The target is a MutR family positive transcriptional regulator from Streptococcus.

Target sequence: MEQIGKVFRQLRESRNISLRQATGGQFSPSMLSRFETGQSELSVGKFLFALENISASVEEILFLARGFQYDTDSELRKEITDILDPKNIAPLEDLYRKEYQKYANSQNKQKHILNAIMIKSYMKSMDETVELTREEGEVLHDYLFSTEIWGEL

Starting minibinder sequence: SDDIFSKLFNIRKKIRRLFKKYEEEDDDDDDDDEDIFEYKKILKFFKKQLKDLLKEAKLFSPTQPFIPFFILLLDWYKKQ

In silico complex, binder last:
């Protein structure tokens, strides 16, 4: 329960939505704040209303609350978009190699290979011949179909 | 609901069902060529759905980074 409130707060704040905006005048911002900190529960109706006000679905909240672990690195994505040049793939290749070096040097810490795969997705938009290595494909498959991330329905 | 996560979750479910079929050892070789052709056709169909979903993706959706991941994975499987 406190995990749901924490996830709600993280999603609300990531979208720059205030407590007042999320409650939409239907209940007090302090009531929502106590829910977010795990100090009280929120009725289903109020929770669903607040979800709509932050443009979120129940499925998104449950996905995040299940402990989905790839930390989408907004700094990495910004760095990628800042260096994108449709005439020159080399900066992306350099960034990929640096991230893959971190993977190799960290005894295969999963974050680094997932970051490298993210960079490859942009490289492939510029060069159709770009492919995952066997290791990258196996890691990505296991990650995307992990029961811990998505649950078994 | 028509939200982007529900659509991605549904597509993922279908892809996983396909992979469960593929992961089972198949001792019957009679339909291998047809199975591979249909498998690749189904992967192409899912790739198109994911590309359409990527156009709908919002910057602050937690599903946004996973759509390119699924697209790249499906391309990888087509070439195996």

All structures and binding effects described here are computed predictions, not experimental measurements.

### Candidate 1: P65K

P65K replaces a proline in binder helix 3 that grazes target R77 and M118. By the model's reckoning, the variant binds far more weakly than the starting design, which remains the incumbent. The lysine forms a salt bridge with target D71, but the binder shifts and its I15 and R16 leave target F145. A long, charged side chain probably fits poorly here.

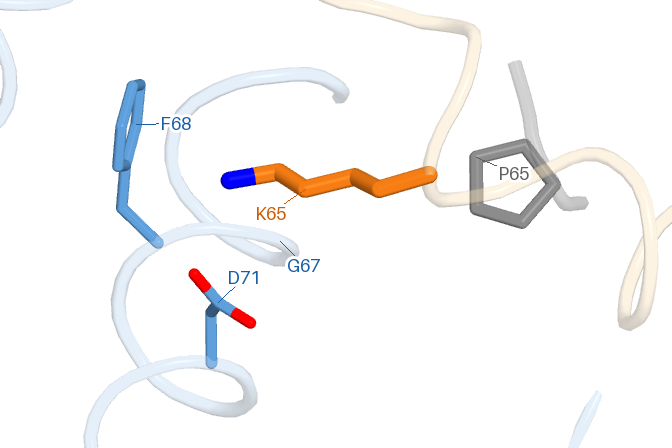
P65K near target G67, F68 and D71, with the old binder overlaid on the new pose (old side chain gray, new orange, target residues blue). These views use one predicted model apiece and draw its polar contacts as dashes; only those that persist from model to model count as bonds in the text.

### Candidate 2: K58D

K58D reverses the charge of a binder loop residue with no stable target contact. Predicted binding improves, and this candidate becomes the incumbent. The aspartate also lacks a stable contact, although binder T63 now meets target F63 and binder F69 reaches target Y143. Local contacts do not explain the gain.

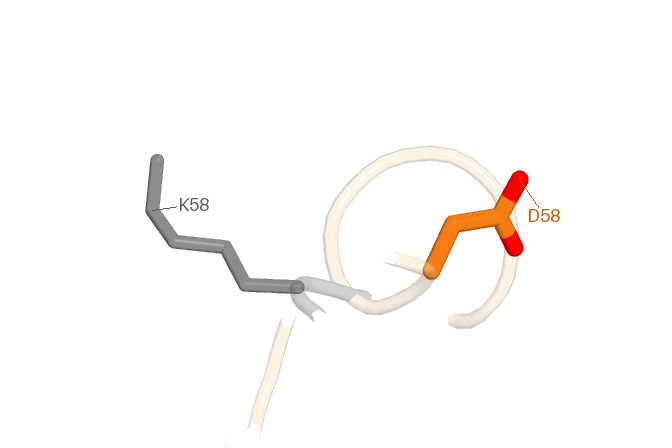
K58D, with no target residue near enough to show.

### Candidate 3: F69R and F70Q

F69R and F70Q replace two helix 3 rings. Binder F69 contacts target Y70, I117, M118, L140, Y143 and L144, while binder F70 contacts target L144, F145 and W150. Against the incumbent, modelled binding is far weaker. No reliable binding arrangement emerges, probably because polar groups are costly to bury in this hydrophobic patch. The two changes' effects cannot be separated.

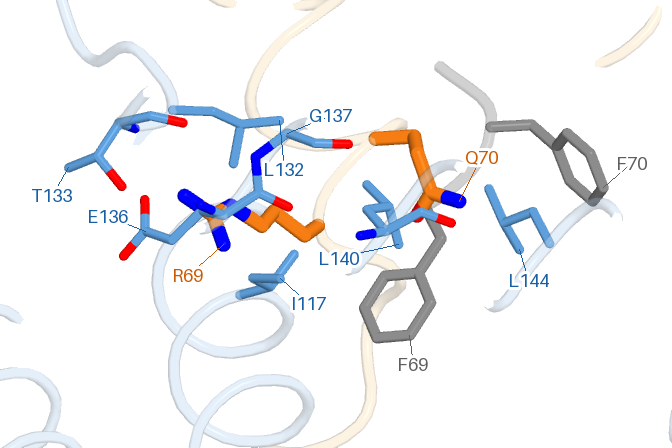
F69R and F70Q overlaid on the earlier pose, near target I117, L140 and L144.

### Candidate 4: F66M

F66M replaces a helix 3 ring lying against target F63, F68 and Y143. From what the model says, it likely has little effect on binding, and it is not kept. Methionine retains target F63 and Y143 and trades F68 for L144 and W150, suggesting that a flexible hydrophobic chain can substitute for the ring.

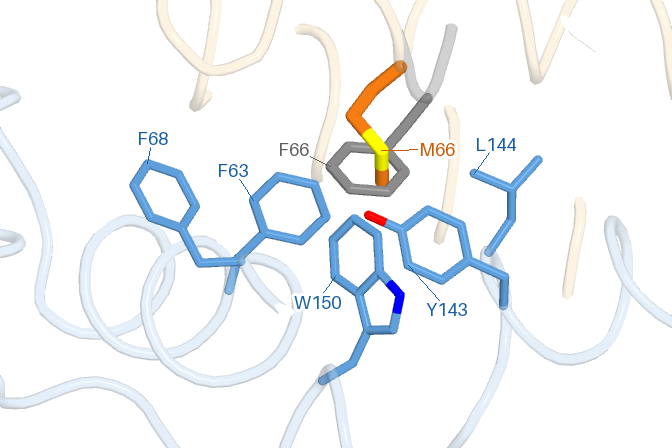
F66M among target F63, F68, Y143, L144 and W150.

### Candidate 5: W76F

W76F shrinks a helix 3 aromatic that rests on target L132, R134 and G137. With W76F, predicted binding comes out about equal to that of the incumbent, which stays. Phenylalanine keeps the same partners, so the smaller ring appears sufficient.

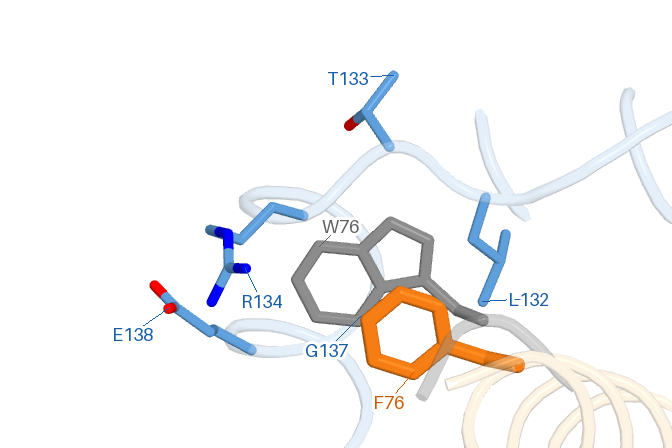
W76F beside target L132, R134 and G137.

### Candidate 6: F9L and W76F

F9L replaces a helix 1 residue touching target W150, while W76F again alters the ring on target L132, R134 and G137. The model rates this variant about as good a binder as the incumbent, and neither change is kept. Leucine touches target W150 and L153, and binder F76 retains its partners. Both likely preserve enough nonpolar contact.

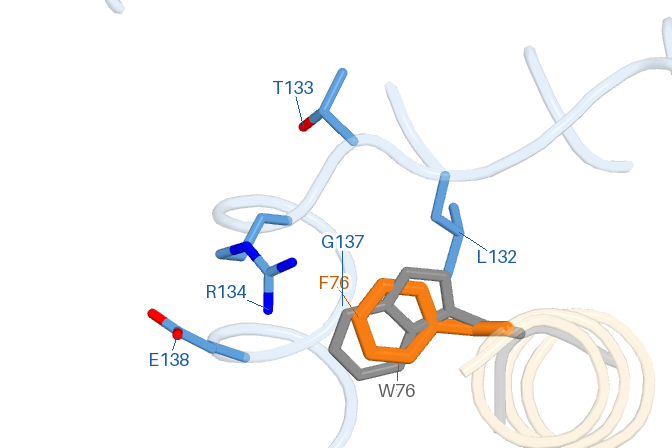
The W76F change of this pair, near target L132, R134 and G137.

### Candidate 7: F70W and L73F

F70W and L73F enlarge two helix 3 residues. Both touch target L144 and F145, and binder L73 also meets target L140 and H141. The prediction is greatly weakened binding, so the incumbent stands. The new rings keep these partners, but position 70 loses its contact with target W150 and the binder moves, taking its F5 off target E60 and F63. Added bulk at either or both positions may crowd the interface.

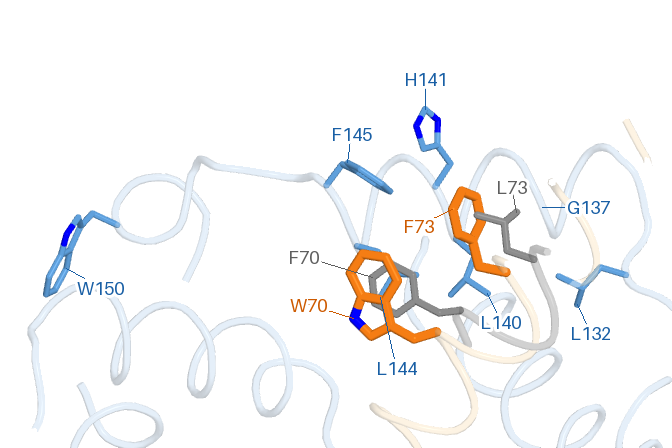
F70W and L73F near target L140, H141, L144, F145 and W150.

### Candidate 8: F69L

F69L shortens the helix 3 residue nestled among target Y70, I117, M118, L140, Y143 and L144. Compared with the incumbent, computed binding is roughly equivalent, and phenylalanine stays. Leucine reaches only target M118 and L140, suggesting that hydrophobic character matters more here than the ring's full reach.

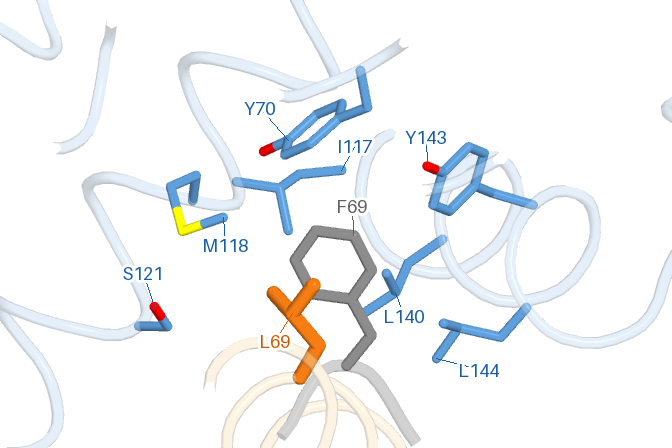
F69L among target Y70, I117, M118, L140, Y143 and L144.

### Candidate 9: F60Q

F60Q replaces a binder loop residue without a persistent target partner. The model suggests binding is essentially unaffected, and the incumbent remains. Glutamine finds no partner either, consistent with this side chain contributing little.

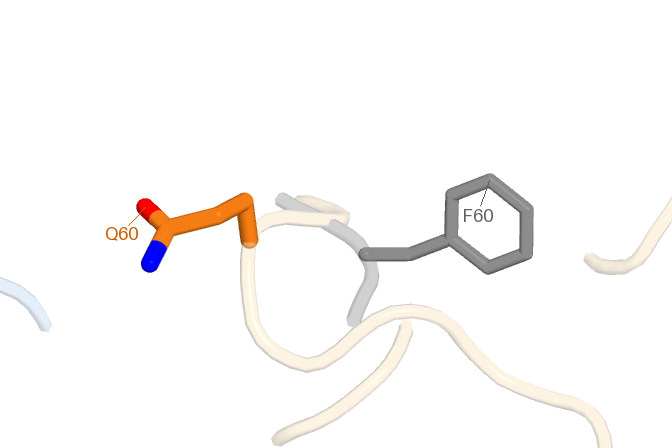
F60Q with the old binder overlaid on the new pose and no target residue in range.

### Candidate 10: S61N and F66M

S61N alters a loop serine that brushes target R15 and E60, and F66M replaces the helix 3 ring on target F63, F68 and Y143. With both, predicted binding comes out far weaker than the incumbent's, and the pair is dropped. The binder repositions, its N61 has no stable contact, and its M66 only skims target D71. Because F66M alone is tolerated, S61N or the combination is probably responsible.

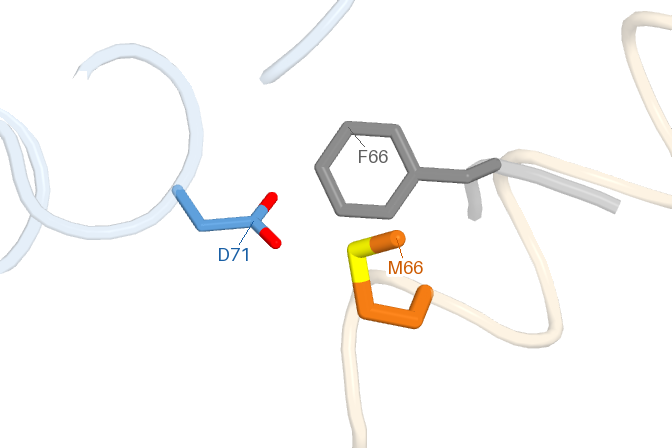
F66M near target D71, with the old binder overlaid on the new pose.

### Candidate 11: F60R

F60R puts a positive charge at the loop position where phenylalanine makes no lasting target contact. By the model's reckoning, the variant binds about as well as the incumbent, which is retained. Arginine touches target S14 and hydrogen bonds to target N16, perhaps gaining little because water competes for such polar groups.

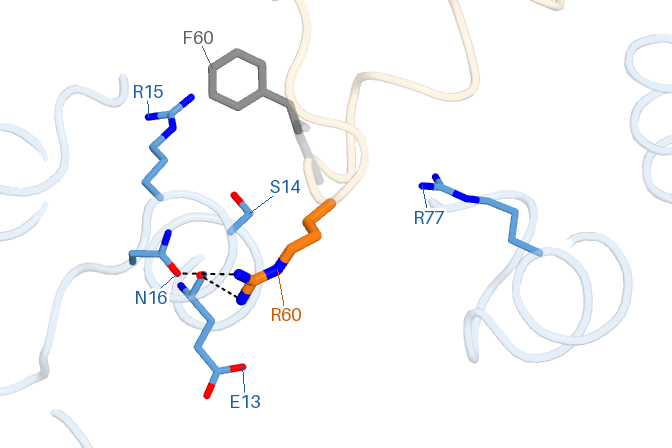
F60R near target S14, R15, N16 and R77.

### Candidate 12: S61L

S61L places a hydrophobic side chain where the loop serine lightly touches target R15 and E60. Predicted binding is essentially unchanged, and serine stays. Leucine has no steady partner. As the binder shifts, its P62 leaves target L11 and L64 while its F66 gains target G67 and L144, so losses and gains may cancel.

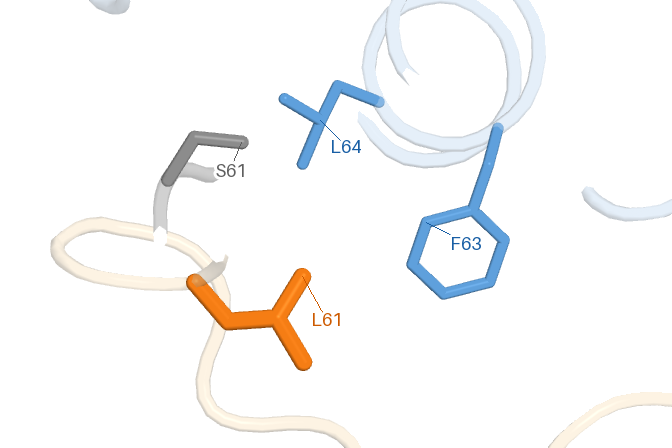
S61L near target F63 and L64, with the old binder overlaid on the new pose.

### Candidate 13: F9M

F9M replaces the helix 1 ring resting on target W150. Against the incumbent, modelled binding is about equivalent, and the change is not adopted. Methionine keeps that contact, as leucine does, suggesting that several hydrophobic side chains can serve.

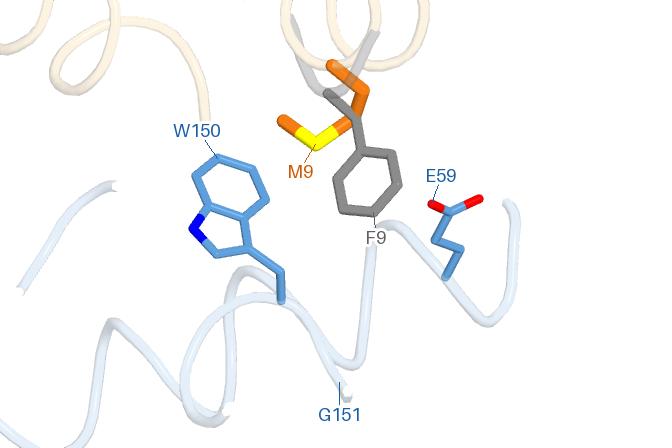
F9M near target E59, W150 and G151.

### Candidate 14: P68R

P68R replaces a helix 3 proline in marginal contact with target S121. From what the model says, it likely enhances binding, and the variant becomes the incumbent. Arginine hydrogen bonds to the backbone of target S121 and lies against target Y122. The binder also shifts: its D3 forms a salt bridge with target R15, and its F9 leaves target W150. The longer polar side chain may help, as may removing a proline from the helix.

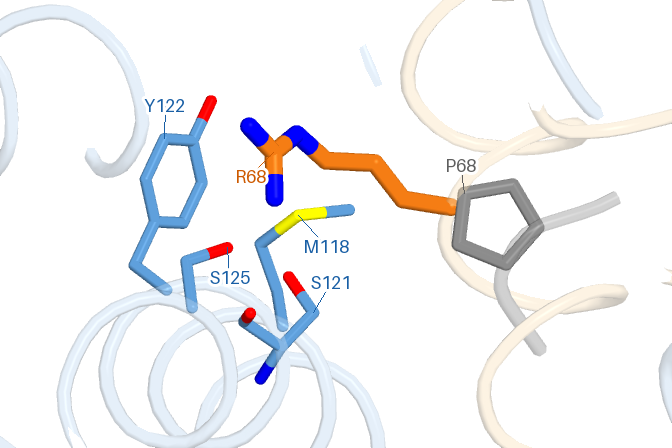
P68R beside target M118, S121, Y122 and S125.

### Candidate 15: R68Q and D75A

In helix 3, R68Q replaces the arginine on target S121 and Y122, and D75A trims an aspartate touching target K124. With both, computed binding comes out about level with that of the incumbent, which stays. In a shifted pose, glutamine hydrogen bonds to target S121 and Y122 and contacts target M118, while alanine scarcely reaches K124. Position 68 may therefore not need a charge, although the paired change leaves this uncertain.

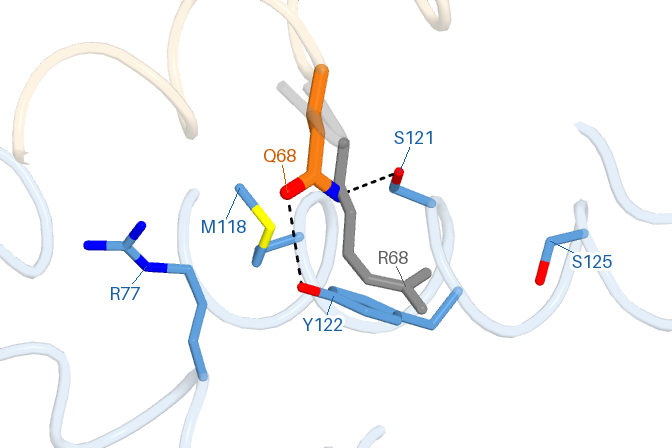
R68Q near target M118, S121 and Y122.

### Candidate 16: R12Y and D75S

R12Y replaces a helix 1 arginine that forms a salt bridge with target E59, contacts target F63 and F145, and hydrogen bonds to the target L144 backbone. D75S replaces the helix 3 aspartate beside target K124. The model rates the variant a stronger binder than the incumbent, and both changes are kept. Tyrosine retains F63 and F145 without the polar contacts, serine hydrogen bonds to target K124 and E131, and binder Q64 gains a hydrogen bond to target Y122. A ring may suit those phenylalanines, and serine may avoid repulsion from E131, but neither change is tested alone.

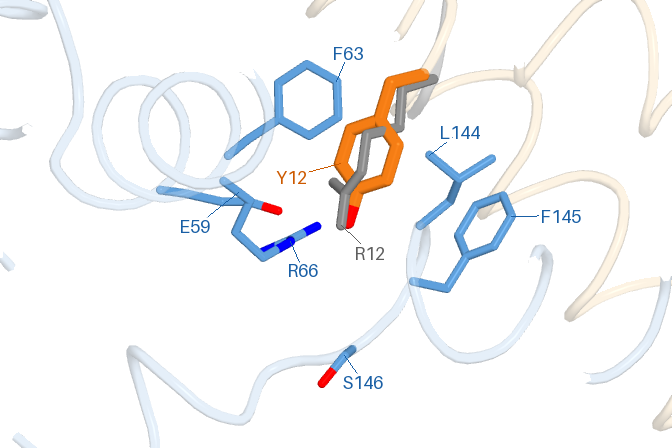
R12Y near target E59, F63, L144 and F145.

### The resulting design

The best design is candidate 16, which carries R12Y, K58D, P68R and D75S and is predicted to bind far better than the start.

Final sequence: SDDIFSKLFNIYKKIRRLFKKYEEEDDDDDDDDEDIFEYKKILKFFKKQLKDLLKEADLFSPTQPFIRFFILLLSWYKKQ

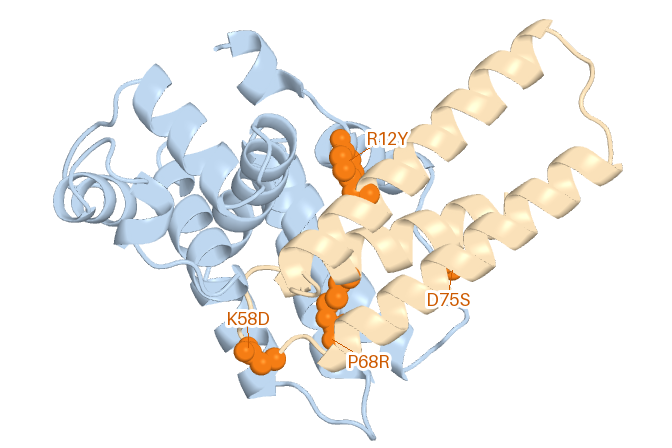
The whole final complex, with the target pale blue, the binder pale orange and side chains that differ from the start as orange spheres.

The predictions favor a hydrophobic core at binder positions 66, 69, 70 and 73, covering the target surface around F63, M118, L140, Y143, L144 and F145. Helix 1 adds packing through binder F5, F9, Y12, I15 and F19. Moderate nonpolar substitutions are tolerated without gain: methionine at 66, leucine at 69, either at 9, and phenylalanine at 76.

Around that core, the predictions favor a long hydrogen-bonding side chain at binder position 68, facing target S121 and Y122. They also favor tyrosine at 12 together with serine at 75, the latter facing target K124 and E131, and aspartate over lysine at 58 for reasons the contacts leave open.

The changes to avoid, according to the model, are lysine at binder position 65, polar residues at both 69 and 70, larger rings at both 70 and 73, and asparagine at 61 combined with methionine at 66.